# Substitutions in an antibody Fv against Bacillus subtilis YdjM

## The starting design

The starting design was an antibody Fv set against strands and loops of YdjM, an uncharacterized protein from Bacillus subtilis. All structures here were computed, so every effect on binding is a prediction and not a measurement.

Target sequence: MLKKVILAAFILVGSTLGAFSFSSDASAKHVNGNITWYNGVGKKGSSGKKLGHWDCATKIGFDVPRNGTKIRAYAKAKPKKVITVYKNDVGRMPNAVLDVSPKAFKALGYPLSKGKVAGHYSY

Starting Fv, numbered sequentially along each chain: VH: EVQLVQSGAEVKKPGSSVKVSCKASGGSFSDSFFSWVRQAPGQGLEWMGVIYPRSGKINYAQKFQGRVTITADESTSTAYMELSSLRSEDTAVYYCARGKVHEDKTDSWGQGTLVTVSS VL: NFMLTQPHSVSESPGKTVTISCTRSSGGSFKNLAQWYQQRPGSAPTTVIYEASKRPSGVPDRFSGSIDSSSNSASLTISGLKTEDEADYYCQSLDHSINVEVFGGGTKLTVL

A model of the two together, with the target as the first chain:
Amino acid sequence: MLKKVILAAFILVGSTLGAFSFSSDASAKHVNGNITWYNGVGKKGSSGKKLGHWDCATKIGFDVPRNGTKIRAYAKAKPKKVITVYKNDVGRMPNAVLDVSPKAFKALGYPLSKGKVAGHYSY
Amino acid sequence: EVQLVQSGAEVKKPGSSVKVSCKASGGSFSDSFFSWVRQAPGQGLEWMGVIYPRSGKINYAQKFQGRVTITADESTSTAYMELSSLRSEDTAVYYCARGKVHEDKTDSWGQGTLVTVSS
Amino acid sequence: NFMLTQPHSVSESPGKTVTISCTRSSGGSFKNLAQWYQQRPGSAPTTVIYEASKRPSGVPDRFSGSIDSSSNSASLTISGLKTEDEADYYCQSLDHSINVEVFGGGTKLTVL
Repeated sequence: MLKKVILAAFILVGSTLGAFSFSSDASAKHVNGNITWYNGVGKKGSSGKKLGHWDCATKIGFDVPRNGTKIRAYAKAKPKKVITVYKNDVGRMPNAVLDVSPKAFKALGYPLSKGKVAGHYSY
Repeated sequence: EVQLVQSGAEVKKPGSSVKVSCKASGGSFSDSFFSWVRQAPGQGLEWMGVIYPRSGKINYAQKFQGRVTITADESTSTAYMELSSLRSEDTAVYYCARGKVHEDKTDSWGQGTLVTVSS
Repeated sequence: NFMLTQPHSVSESPGKTVTISCTRSSGGSFKNLAQWYQQRPGSAPTTVIYEASKRPSGVPDRFSGSIDSSSNSASLTISGLKTEDEADYYCQSLDHSINVEVFGGGTKLTVL
């Protein structure tokens, strides 16, 4: 998977090439769909990792990022509240494309009682 | 580790309905999916539908759409399948099967419930 | 939806290796969406393979599963065949676009 290129060529404080670094993402995969939450923290995920607050599950057979993949996600209604989660689990997830911890779901800007939100993720 | 105990065998007349129960013990009911699968005498396994108790999602096989109703009661950890307008072709063993949503593994099967439809 | 096609029966001698195929019709690839169930006469099925190649606890390592993407098929392989392996075997997959399960017709394994 390719990352977008962030051209760091704008120099505001003098001509030091060493002050800029390149971060590139020439191509990112984008997935739209519902984001939900589950009580996975402390349990072993499909990757074999003991799941933490910033681990997530992706929908099995639909989108298949490698284990450990860094995912950026947000709810479509609150696009400035971006979270970073790591794919270490999978699930059937009939009504969602991404399933996150309770803590990560709240970081999208919603109480747990909301249950699911229309969202977007990329990696 | 999760055990599924189904209701007992039933003999039914054509045109009636049957409701089979599947009580789960062990594991987390809300983190499960429950599928219903039947097997007519000498035949293979035939999927009827699935329920996901936490999300409330229910999907039926097209063959049974309109005749089957699948429900779940979290307070009793019990899934149900009701089949209406019974015919002799509905004579089968009815199984419930359970897996964890976050594993896509069917890890428990009920003992089966024989439903005999005869006049 | 798609269909899963299995041979009606296979046979092999004790100690040998048998492979049971499960071919998905058109409409997408198998990926890792294969489960295999063993059913002995008079008993409920039990899961022997999930996620194409993983074994549940208690299933002997002589049971293995694989996917062949070129033929869009799953396979169950049983090495060191034992008479207790005589059973019906079903493959199953998930059509995740409509959230329905699809079962193969089953294969009767005879151990001669």

Target R92 lay against heavy F33, heavy Y52 and light L94, and formed salt bridges with heavy D104 and light E101. Heavy H102 reached target Y38 and D99, the light chain covered target I60, G61 and F62, and both chains touched target P94.

## Round 1: light N99D

With light N99D, predicted engagement with the target was impaired. This CDR-L3 residue rested on target P94 before and after, and its new charge found no salt-bridge partner. CDR-L1 gained hydrogen bonds, but heavy K57 left target P94 and light L94 left target R92. An unpaired carboxylate may have been costly here. The start remained the running best.

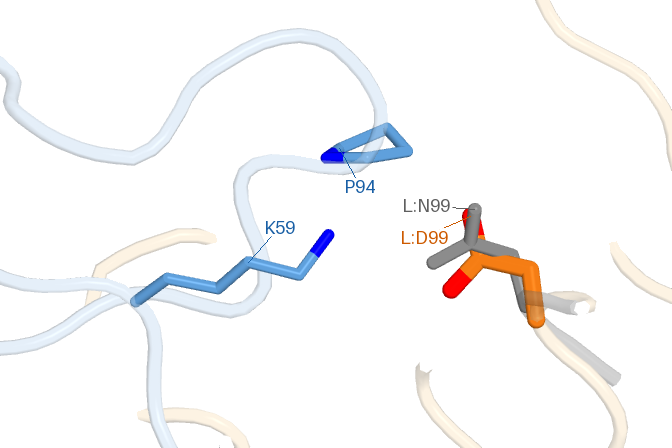
Light N99D beside target K59 and P94, with the old side chain gray, the new one orange and target residues blue. Throughout, dashed lines are the polar contacts of just the one model drawn; the description keeps to bonds found in a majority of the models.

## Round 2: heavy Y52I + D104Y

Next to the running best, heavy Y52I + D104Y was predicted to bind far worse. Heavy Y52 in CDR-H2 had hydrogen-bonded to target R92, and heavy D104 in CDR-H3 had paired with its charge. Removing both partners may have been too much, but the variant could not be placed reliably, so its contacts offered no explanation.

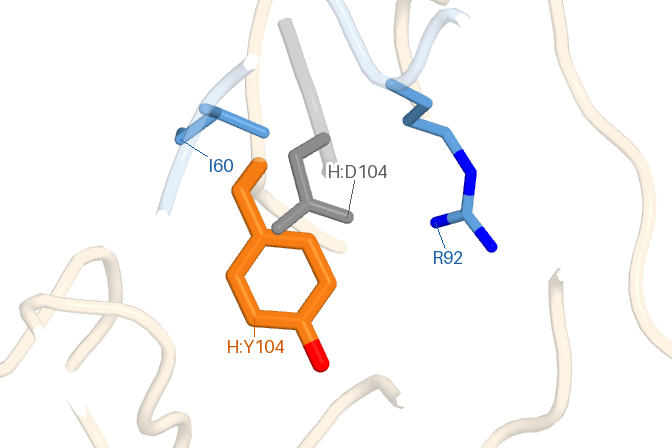
Heavy D104Y with target I60 and R92.

## Round 3: heavy Y52I + E103G

Given heavy Y52I + E103G, modeled binding rose. Heavy I52 kept the contact with target P94 while giving up those with R92. In CDR-H3, heavy E103 had only grazed target V90, whereas the glycine backbone hydrogen-bonded to target D89 and V90.

Shedding a side chain plausibly let the loop approach this strand, offsetting the loss of the salt bridge from heavy D104 to target R92. Neither substitution was tested alone, and both were carried forward.

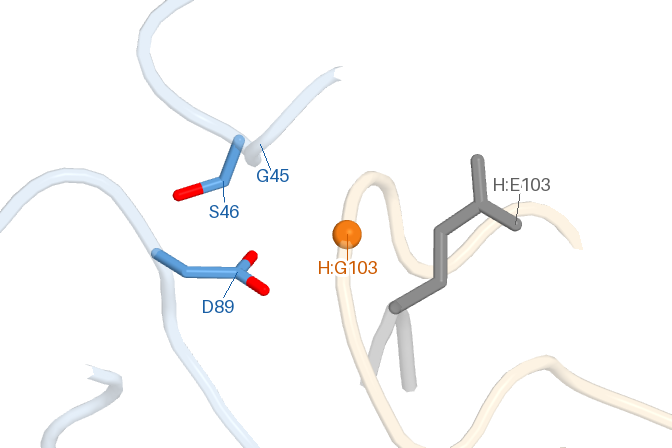
Heavy E103G with target G45, S46 and D89.

## Round 4: heavy H102N

Heavy H102N was expected to weaken the complex greatly. The CDR-H3 histidine had lain against target Y38 and hydrogen-bonded to target D99. Asparagine can form hydrogen bonds but has no ring to offer a tyrosine. With no dependable placement for the variant, the size of the loss went unexplained.

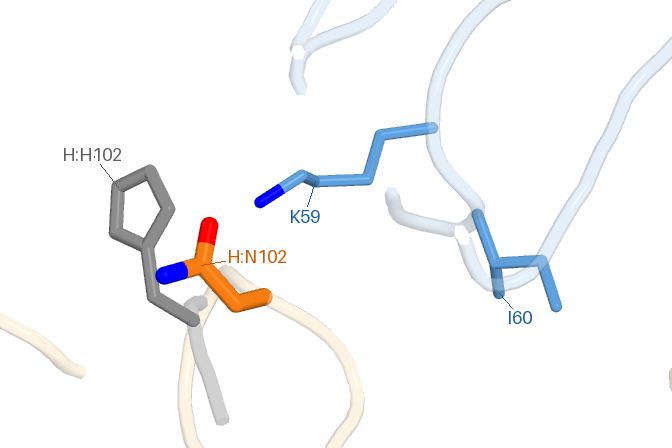
Heavy H102N with target K59 and I60, the old binder laid onto the new pose.

## Round 5: heavy F33V + heavy D104Y + light N99D

With heavy F33V + heavy D104Y + light N99D, predicted binding deteriorated sharply. Heavy V33 in CDR-H1 still touched target R92, the formerly peripheral heavy position 104 now met target I60 and R92, and light D99 stayed marginal. Two salt bridges appeared elsewhere, but heavy G103 lost its hydrogen bond to target D89.

The bulky tyrosine may have displaced the neighboring backbone. Heavy D104Y had now featured in two large predicted losses, though never alone.

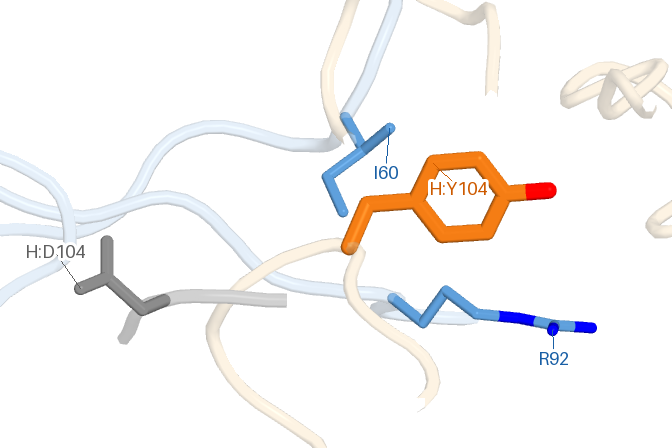
Heavy D104Y with target I60 and R92, the old binder superimposed on the new pose.

## Round 6: heavy G103N

When the binder took on heavy G103N, its predicted engagement was severely impaired. Glycine had bonded through its backbone to target D89 and V90, and a side chain might obstruct so close an approach. The new pose was too uncertain to confirm this.

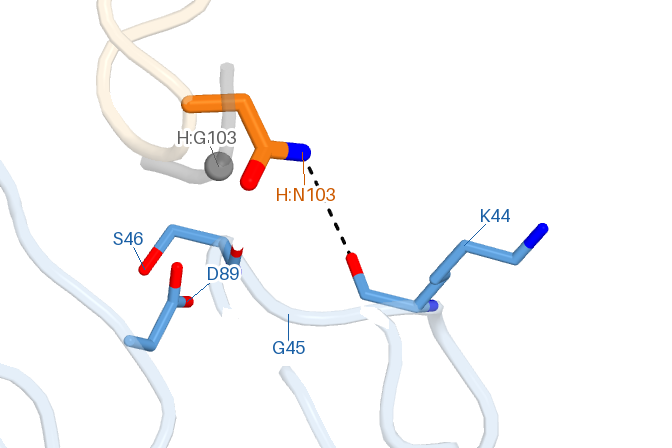
Heavy G103N with target K44, G45, S46 and D89.

## Round 7: heavy H102Y

The heavy H102Y variant was predicted to bind worse than the running best. Tyrosine preserved the contact with target Y38 and the hydrogen bond to target D99, and also reached target A57, G91 and M93. The extra contact did not pay, perhaps because the larger ring shifted the binder: heavy R54 now sat near the like charge of target K43, although heavy D31 also paired with that lysine.

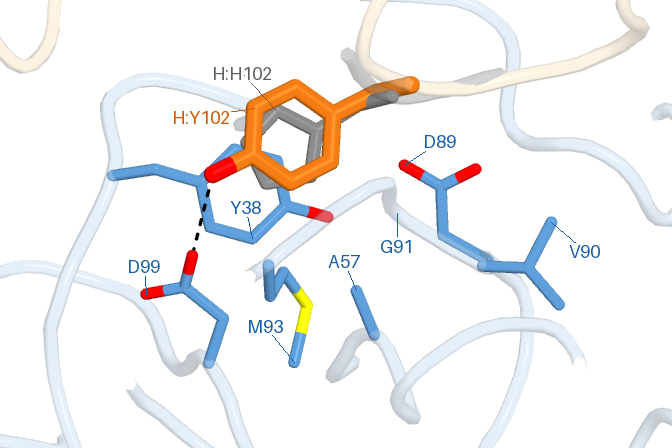
Heavy H102Y with target Y38, A57, G91, M93 and D99.

## Round 8: heavy R54Y + K57S + H102S

Given heavy R54Y + K57S + H102S, computed binding dropped steeply. In CDR-H2, heavy R54 had hydrogen-bonded to the target W37 backbone and leaned on target Y38, while heavy K57 had touched target P94. Replacing heavy H102 as well altered two partners of target Y38 at once. No trustworthy pose emerged, and the loss could not be assigned to one substitution.

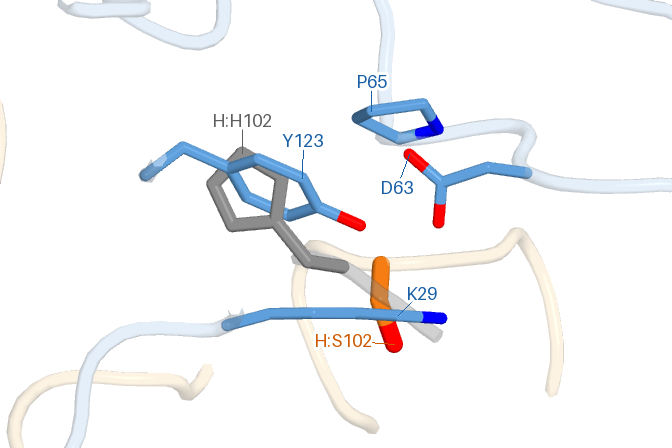
Heavy H102S with target K29, D63, P65 and Y123, the old binder laid onto the new pose.

## Round 9: heavy S55F + light H96S + light N99D

Heavy S55F + light H96S + light N99D was expected to strengthen the complex greatly. Heavy S55 in CDR-H2 had made no lasting contact, whereas phenylalanine lay against target M93, a suitably hydrophobic partner. In CDR-L3, light H96 had only brushed target K59; the smaller serine hydrogen-bonded to that residue through its backbone and also bonded to the target G61 backbone.

Light D99 now formed a salt bridge with target R92, which it had not done in rounds 1 or 5, suggesting that its value depended on its surroundings. The three shared the credit and entered the running best together.

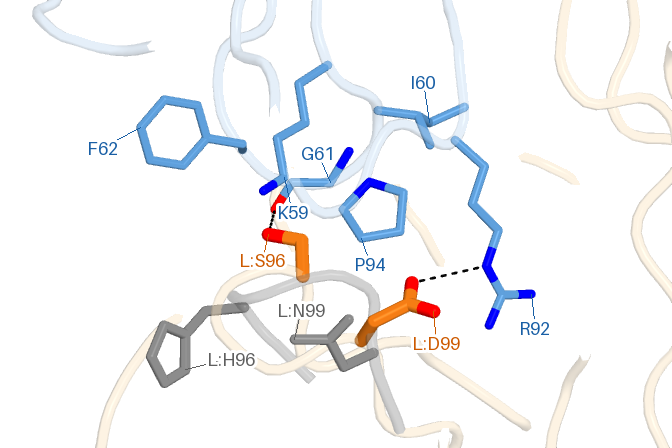
Light H96S + N99D with target K59, I60, G61, F62, R92 and P94.

## Round 10: heavy F33Q + heavy V50Q + light E101Y

With heavy F33Q + heavy V50Q + light E101Y, modeled binding deteriorated badly. Heavy Q33 added a hydrogen bond to target R92, while heavy Q50 in CDR-H2 lost the valine's faint contact with it. Light Y101 in CDR-L3 could not replace the glutamate's salt bridge to that arginine, and the bridge from light D99 vanished too. One neutral hydrogen bond was probably a poor exchange for the charge pairing.

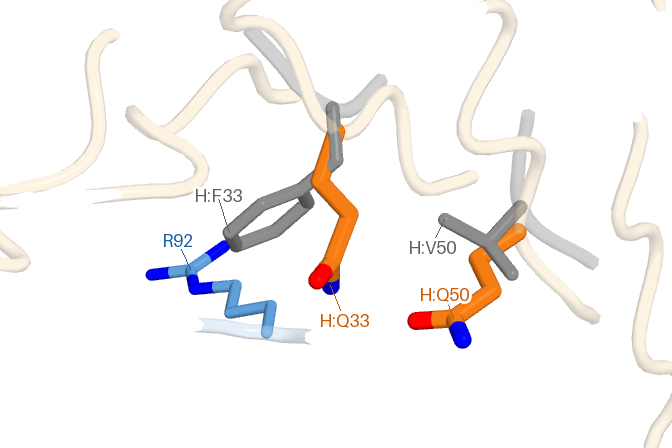
Heavy F33Q + V50Q with target R92.

## Round 11: heavy G103F

Heavy G103F impaired predicted engagement. The backbone hydrogen bonds to target D89 and V90 disappeared, and the ring only skimmed target S46 and V90. This again suggested that the position served through its backbone, although size alone could not explain why asparagine had fared worse.

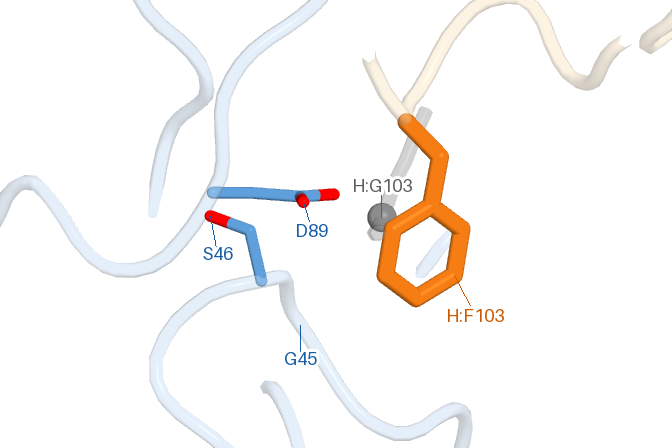
Heavy G103F with target G45, S46 and D89.

## Round 12: heavy H102S

Next to the running best, heavy H102S was predicted to bind worse. Serine still touched target Y38 but lacked the hydrogen bond to target D99, and heavy R54 slipped off target Y38. It was probably too short to serve both of the histidine's partners.

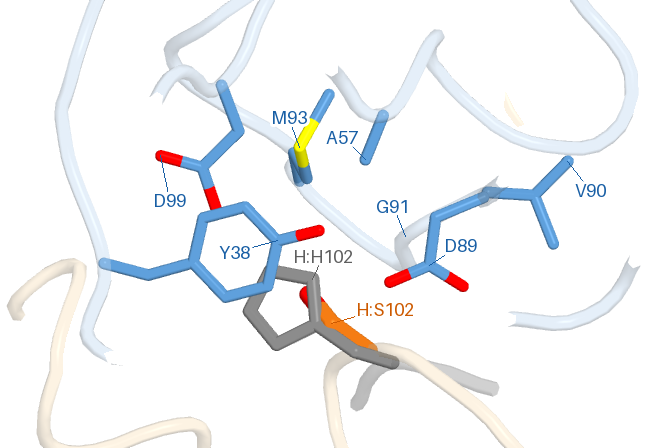
Heavy H102S with target Y38, A57, G91, M93 and D99.

## Round 13: light S96Q

Given light S96Q, computed binding dropped. Glutamine traded the serine's hydrogen bonds to target K59 and G61 for bonds to the backbone of target I60 and F62. The contacts did not clearly explain the loss, though a longer, flexible side chain may cost more to hold in place.

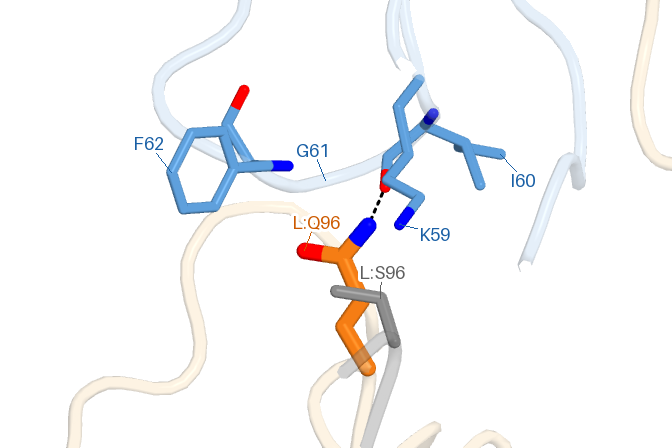
Light S96Q with target K59, I60, G61 and F62.

## Round 14: heavy K57S

Heavy K57S was expected to strengthen the complex. The lysine had rested on target P94, which serine scarcely reached, and light E51 lost its contact with target I60. The contacts therefore did not explain the gain; removing a flexible, charged side chain from a nonpolar patch may have helped. The substitution was kept, showing that a member of a losing combination, as in round 8, could help alone in another background.

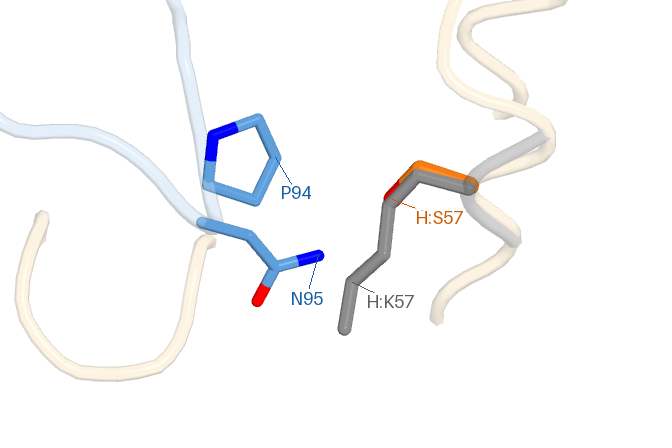
Heavy K57S with target P94 and N95.

## The overall best

The best design carried heavy Y52I + S55F + K57S + E103G and light H96S + N99D. It was predicted to bind far better than the start, with a confidently modeled interface.

Final sequence: VH: EVQLVQSGAEVKKPGSSVKVSCKASGGSFSDSFFSWVRQAPGQGLEWMGVIIPRFGSINYAQKFQGRVTITADESTSTAYMELSSLRSEDTAVYYCARGKVHGDKTDSWGQGTLVTVSS VL: NFMLTQPHSVSESPGKTVTISCTRSSGGSFKNLAQWYQQRPGSAPTTVIYEASKRPSGVPDRFSGSIDSSSNSASLTISGLKTEDEADYYCQSLDSSIDVEVFGGGTKLTVL

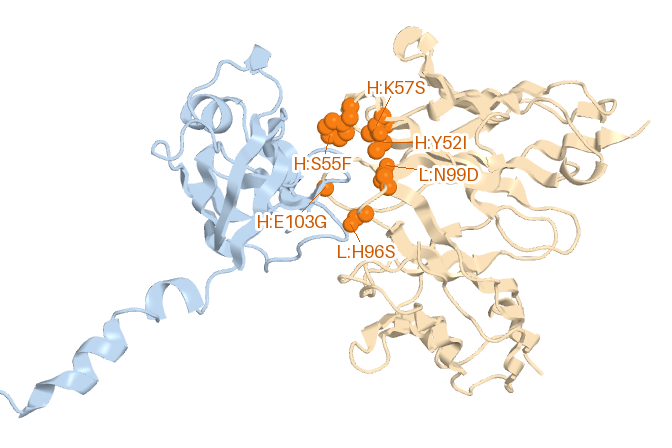
The whole final complex, with the target pale blue, the binder pale orange and side chains that differ from the start as orange spheres.

## What this target wants

The predictions favored surrounding target R92 with nonpolar side chains at heavy 33, heavy 52 and light 94, together with acids at light 101 and, where it could pair, light 99. In CDR-H3 they favored backbone hydrogen bonds from heavy V101 and G103, and histidine at heavy 102 to span target Y38 and D99, with heavy R54 alongside. The best design also met target M93 and P94 with an aromatic ring at heavy 55, covered target I60 and G61 with light L33, and used small serines at light 96 and heavy 57.

The predictions disfavored adding a side chain at heavy 103, replacing heavy H102 or lengthening light S96, as well as combinations that put tyrosine at heavy 104 or stripped target R92 of its acidic partners.